Designing a minibinder against the HsaB reductase subunit

The starting design was a 63-residue helical minibinder, modelled against HsaB, the reductase subunit of a flavin-dependent monooxygenase from Pseudomonadota. All structures and binding effects described here were computed rather than measured.

Target sequence: MKGDEVMTIPISVPLVPVGGADFRAAMRLIVGNVSVITAGVGDDRSGLVVISVVSLSAEPPKVIACVNRSSSTWSVIERHGHFAVNSLGPQHQQVAERFSGFGGIKGNERYEVADWLTLKTGASVLSDAVAAFDCSLDEMIDRGTHSIIIGSVEAVRTQDAGQALLYWRGGYRPLDA

Starting binder sequence: DDPNDTPEDRAFKAEARRILDALAADPGDEDAKAQQLELYDRTKDNPRMYKKLMDIHLGYVLY

The two are predicted to dock like this:
């Protein structure tokens, strides 16, 4: 046997680091549920769109997410010690666009296309979110470009008939299509 | 990628990615920020191109 050893089935691992482009390409093949994280009060509000929210535990009720440290929302979360997670439906695509900062939209301006209320922590909660988790900030853990945020869930709000907004293969997708 | 992209669509997408790569490498790059705003202005009245730019933008924001 010569060359690639036709009768050999080697297990090989690339010796070069995985680059950001290859990483993002792979991640786009993993379906993500689209949420917006909201934080702050009054004129000191910010928020961002994420697909990184997961359950940490039910007893006690905790969630985690990842927030880019260069986002203005990072400091608002730290300063106020709270955040809400607002899971989106397909009707909220404009909300997702606003909270992505597309068009240079910042801070309180991101909130203008939807209706918001408060539950327990004072964080703004999307009134018709599929599910909303109103959290006190438990911990922020810096890791490279992002921080892991851990929230203790103080209140929840849900809609029975909500459909999910997903991100998959580089685009928004409704669930049930 | 969209199989219906024209050569002009592909060139536009390449331009957008180059600008957003610069911002990912240096969020304070003022030239790249200005170029990004110009992309927004160029697409704001063209729903097809607006969607293409939005889809690229999200790939930089969500990860």
């Amino acid at each position: 046997m010569k060359g690639d050893e036709v009768m050999t089935i080697p297990i090989s691992v690339p010796l070069v680091p995985v680059g950001g482009a290859d990483f993002r390409a792979a991640m786009r093949l993993i379906v993500g549920n689209v949420s917006v994280i909201t934080a702050g009060v009054g004129d000191d509000r910010s928020g961002l769109v994420v697909i990184s929210v997961v359950s940490l535990s039910a007893e006690p009720p905790k969630v985690i997410a990842c927030v880019n440290r260069s986002s203005s929302t990072w400091s608002v979360i730290e300063r106020h010690g709270h955040f809400a997670v607002n899971s989106l439906g397909p009707q909220h695509q404009q909300v997702a666009e606003r909270f992505s900062g597309f068009g240079g939209i910042k801070g309180n301006e991101r909130y203008e296309v939807a209706d918001w209320l408060t539950l327990k922590t004072g964080a703004s909660v999307l009134s018709d979110a599929v599910a909303a988790f109103d959290c006190s900030l438990d911990e922020m853990i810096d890791r490279g470009t992002h921080s892991i945020i851990i929230g203790s869930v103080e209140a929840v709000r849900t809609q029975d008939a909500g459909q999910a907004l997903l991100y998959w293969r580089g685009g928004y997708r409704p669930l049930d299509a | 990628d969209d199989p219906n992209d024209t050569p002009e669509d592909r060139a536009f997408k390449a331009e957008a990615r180059r600008i957003l790569d610069a911002l990912a490498a240096d969020p304070g790059d003022e030239d790249a920020k200005a170029q990004q705003l110009e992309l927004y202005d160029r697409t704001k009245d063209n729903p097809r191109m607006y969607k293409k730019l939005m889809d690229i933008h999200l790939g930089y924001v969500l990860y």

The binder lay against the target mainly through its third helix. Its Tyr50, Leu53, Met54 and His57, with Tyr40 from the second helix, gathered around the target's loop residue Phe102, and His57 also hydrogen-bonded to the target's Ser100. Further along, the binder's Leu58 rested on the target's Tyr167 and Tyr172, and its Leu62 on Val49, Val50, Ile51 and Tyr167. The binder's terminal Tyr63 reached the target helix bearing Arg24 and Met27.

1. With L62F, the binder was predicted to bind more strongly. Near the end of the third helix, the new phenylalanine kept the leucine's contacts with the target's Val49, Val50, Ile51 and Tyr167, and also reached Tyr172. The larger ring probably filled this hydrophobic patch more completely. Elsewhere, the backbone of binder Gly59 gained a hydrogen bond to target Arg24, while binder His57 lost one to Ser100. This candidate became the running best.

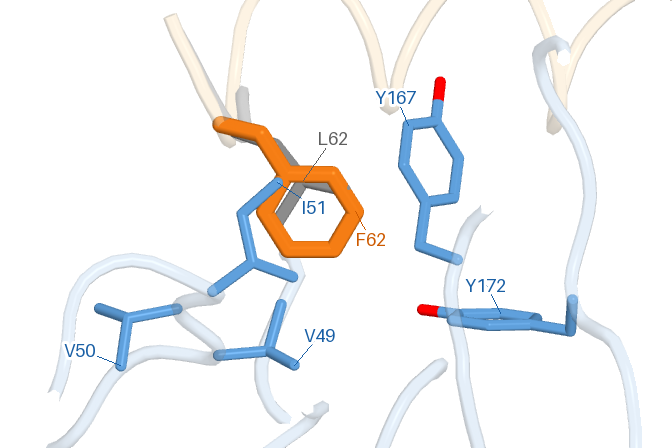
L62F beside target Val49, Val50, Ile51, Tyr167 and Tyr172, with the old side chain gray, the new one orange and the target's residues blue. The close-ups each come from a single predicted structure, whose polar contacts are dashed; only those that persist from model to model count as bonds in the text.

2. The next candidate, L37Q/L58F, was a looser binder than the running best in the prediction. In the second helix, Leu37 had only grazed the target's Gly103 and Gly104, and glutamine made no lasting contact. Phe58 added the target's Val49, Ala96, Glu97 and Ser100 to the leucine's partners, but binder Tyr40 lost touch with Gly103, and binder Tyr50 with Phe102. The ring may have shifted the helix, though the two substitutions could not be separated here.

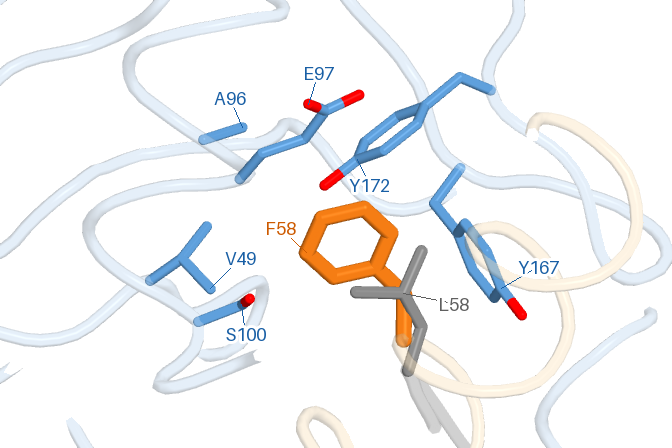
L58F among target Val49, Ala96, Glu97, Ser100, Tyr167 and Tyr172.

3. The binder was modified by L58M/Y60R, and its computed affinity fell. Met58 kept both target tyrosines and added Ser100. Tyr60, also in the third helix, had lain against the target's Arg24, whereas arginine put a positive charge near both Arg24 and Arg28. Repulsion was a plausible cause, but the methionine may have contributed.

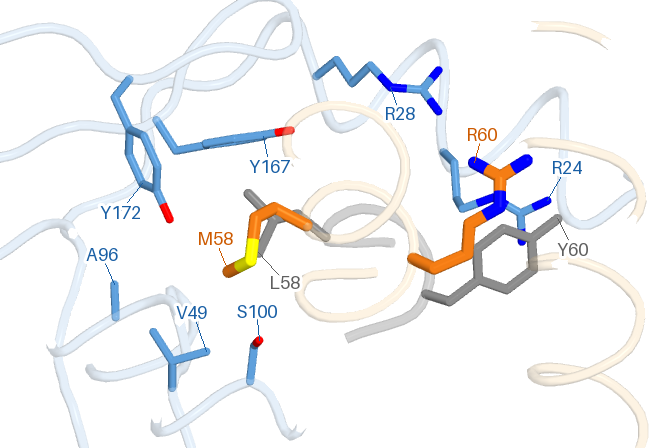
L58M and Y60R with target Arg24, Arg28, Val49, Ala96, Ser100, Tyr167 and Tyr172.

4. Given L37A alone, the binder was expected to bind about as strongly as before. Alanine gave up the leucine's marginal contact with the target's Gly103 and Gly104, which apparently contributed little. The running best still carried only L62F.

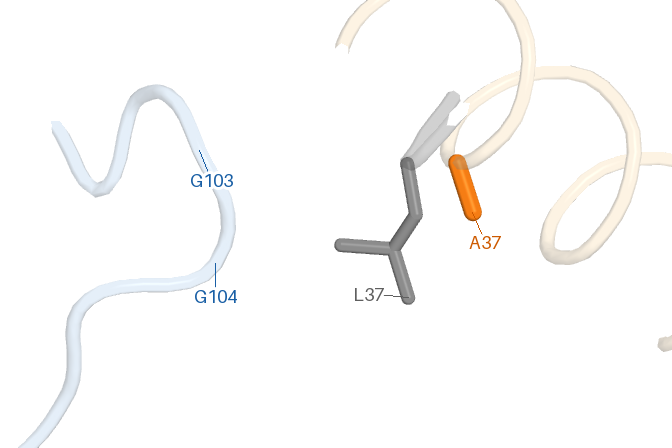
L37A near target Gly103 and Gly104.

5. The G59D candidate was modelled as a tighter binder than the running best. Glycine, in the third helix, had offered only a backbone hydrogen bond to the target's Arg24. Aspartate kept that bond, lay against Arg28 and formed a salt bridge with it. A polar partner for this arginine seemed to outweigh the new proximity of the binder's own Arg17 to the same charge. G59D was carried forward.

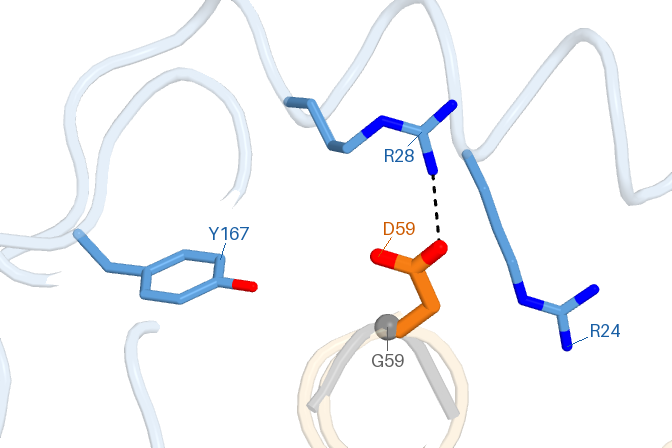
G59D with target Arg24, Arg28 and Tyr167.

6. Y40D lowered the predicted affinity. The tyrosine had covered the target's Phe102 and Gly103, while aspartate scarcely reached Phe102. A short, charged side chain was presumably a poor substitute for a ring against this largely nonpolar loop.

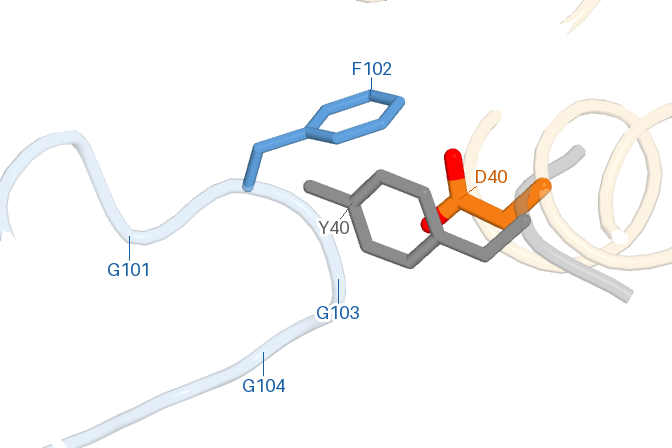
Y40D beside the target loop from Gly101 to Gly104, including Phe102.

7. With Y50L/D55S, both in the third helix, the binder was predicted to bind about as well as the running best. Leu50 touched the target's Phe102, as tyrosine had. Asp55 had merely brushed the target's Tyr167 and Gly170, and serine made a hydrogen bond to the Gly170 backbone. The pair brought no net benefit and was not kept.

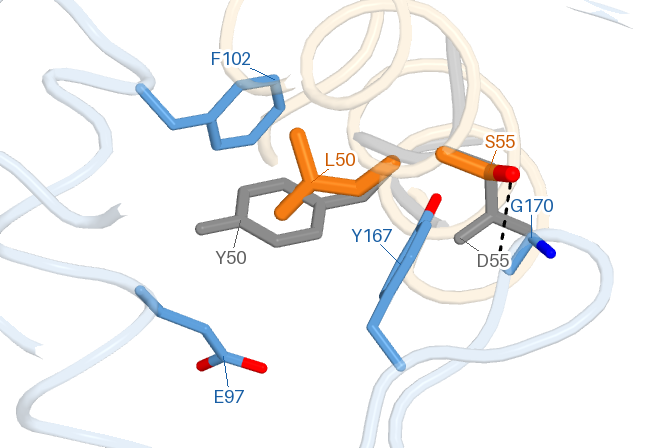
D55S and Y50L with target Glu97, Phe102, Tyr167 and Gly170.

8. The candidate carrying L58M/Y63I came out as a looser binder in the model. Met58 gained the target's Ser100 but this time lost Tyr172. At the binder's terminus, isoleucine picked up the target's Phe23, but gave up the tyrosine's contacts with Ile51 and Tyr167 and its hydrogen bond to the Met27 backbone. Binder Asp59 also traded its hydrogen bond to Arg24 for one to Tyr167. Either substitution could have been responsible.

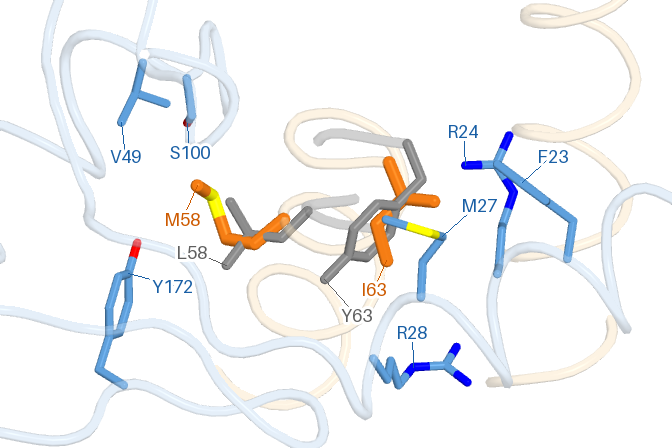
Y63I and L58M with target Phe23, Arg24, Met27, Arg28, Val49, Ser100 and Tyr172.

9. When D59Q was introduced, the computed affinity held steady. Glutamine kept the backbone hydrogen bond to the target's Arg24 and replaced the salt bridge to Arg28 with a hydrogen bond. This suggested that the earlier gain over glycine needed a polar side chain against Arg28, though not necessarily a charged one. Asp59 stayed.

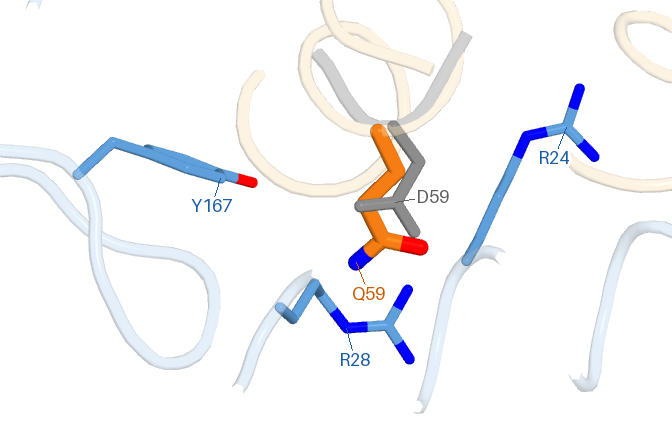
D59Q with target Arg24, Arg28 and Tyr167.

10. With Y40H, the binder was expected to bind roughly as strongly as before. Histidine preserved the contacts with the target's Phe102 and Gly103 that aspartate had largely lost. A smaller ring therefore seemed sufficient, but it offered no advantage, and Tyr40 remained.

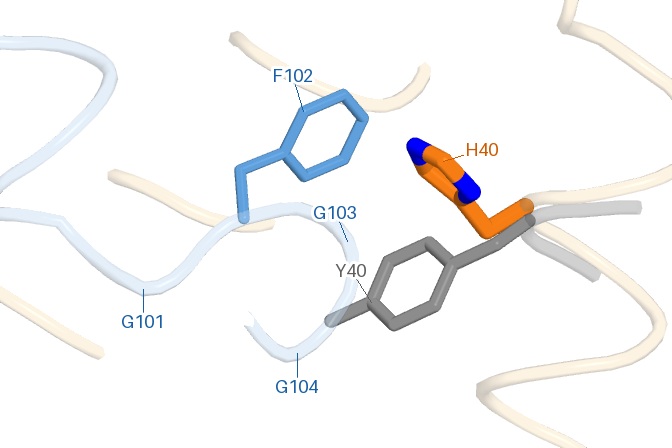
Y40H beside target Gly101, Phe102, Gly103 and Gly104.

11. E38A/Y50R gave a binder predicted to be tighter than the running best. Position 38, in the second helix, had no lasting target contact as either residue. Arg50 still lay against the target's Phe102 and added a salt bridge to Glu97, a double role suited to its long aliphatic stem and charged tip. That was the likelier source of the gain, although neither substitution was tested alone. Both were carried forward.

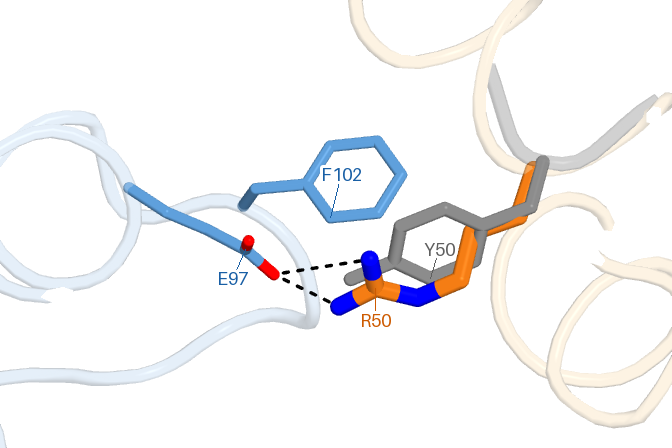
Y50R with target Glu97 and Phe102.

12. Following L53V, the modelled affinity dropped. Valine still touched the target's Phe102, so the contacts did not explain the loss. Being shorter and β-branched, it may have fitted the ring less snugly or destabilized the third helix.

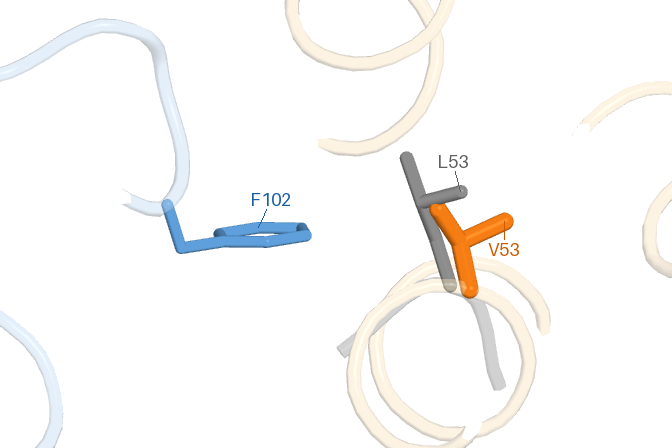
L53V against target Phe102.

13. With L58F, now tried by itself, the binder was predicted to bind less strongly. Phenylalanine again spread beyond the target's Tyr167 and Tyr172, reaching Val49, Ala96 and Ser100, while binder Asp59 exchanged its backbone hydrogen bond to Arg24 for a bond to Tyr167. The wider contact probably reflected crowding, in a space that leucine already fitted.

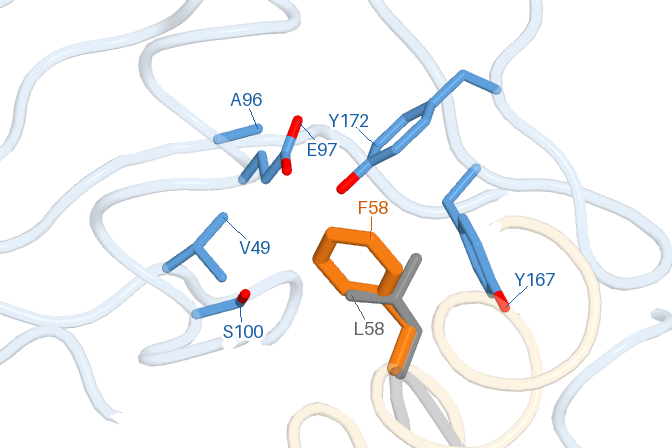
L58F among target Val49, Ala96, Glu97, Ser100, Tyr167 and Tyr172.

14. The Y40L/M54W candidate was computed to be a far looser binder than the running best. Leu40 kept the contacts with the target's Phe102 and Gly103. Trp54, in the middle of the third helix, added Ser100 and Tyr172 to the methionine's partners, Glu97 and Phe102. The rigid indole may have been too bulky here, but losing the ring at position 40 could also have mattered.

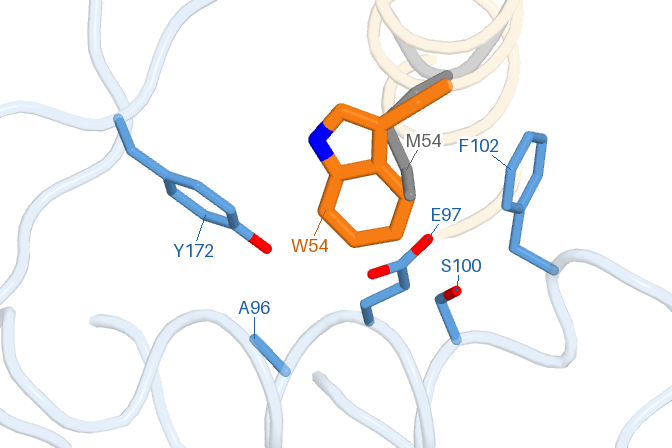
M54W with target Ala96, Glu97, Ser100, Phe102 and Tyr172.

15. Q35R left the predicted affinity essentially unchanged. Neither glutamine nor arginine at this second-helix position made lasting contact with the target, so the added charge apparently had no partner. It was not retained.

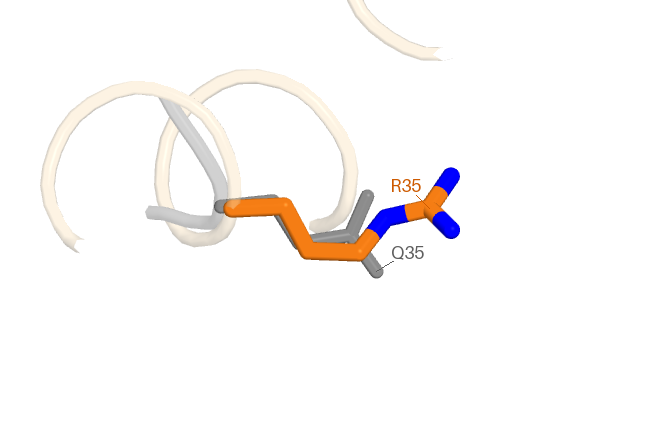
Q35R, with no target residue close enough to be drawn.

16. With L20Y/A24E, both in the first helix, the binder was expected to bind more strongly. Position 20 stayed clear of the target before and after. Binder Ala24 had made no lasting contact either, but glutamate there formed a salt bridge with the target's Arg24, while binder Tyr63 lost contact with Tyr167. The salt bridge was the natural explanation, though an indirect effect of Tyr20 could not be excluded. Both substitutions were kept.

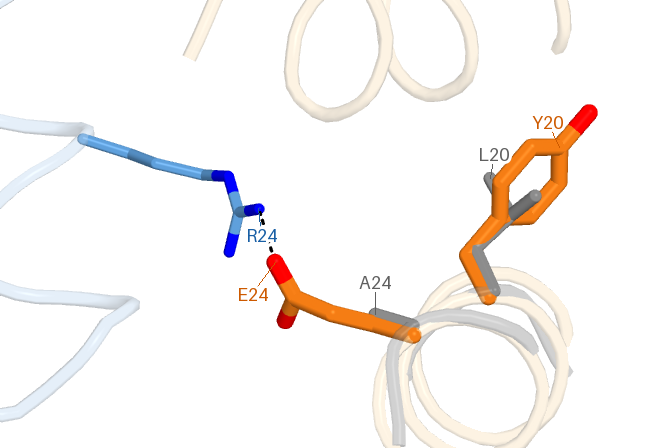
A24E and L20Y with target Arg24.

The best design overall carried L20Y/A24E/E38A/Y50R/G59D/L62F. It was predicted to bind far more strongly than the starting design, with a confidently modelled interface.

Final binder sequence: DDPNDTPEDRAFKAEARRIYDALEADPGDEDAKAQQLALYDRTKDNPRMRKKLMDIHLDYVFY

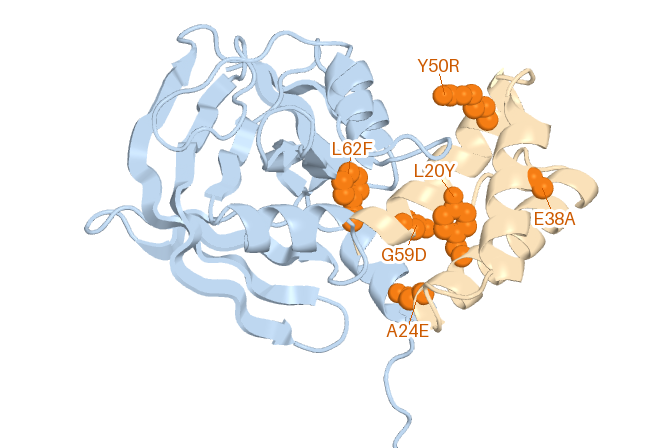
The whole final complex, with the target pale blue, the binder pale orange and the side chains that differ from the start shown as orange spheres.

For this target, the predictions favored a well-fitted nonpolar core with complementary polar groups at its edges. Around the target's Phe102, they favored a ring at binder position 40, either tyrosine or histidine, and leucine over valine at 53, alongside Met54 and the untested His57. Against the target's Val49, Val50, Ile51, Tyr167 and Tyr172, they preferred phenylalanine at binder position 62, with leucine at 58. At the edges, aspartate or glutamine at binder position 59 suited the target's Arg28. With less certainty, since each arrived with another substitution, binder Glu24 suited the target's Arg24 and binder Arg50 its Glu97.

The predictions argued against aspartate at binder position 40 and phenylalanine at 58. On the evidence of paired substitutions only, they also discouraged methionine at 58, tryptophan at 54, isoleucine in place of Tyr63, and a positive charge at 60 facing the target's arginines. Touching more of the target was no guarantee of tighter predicted binding.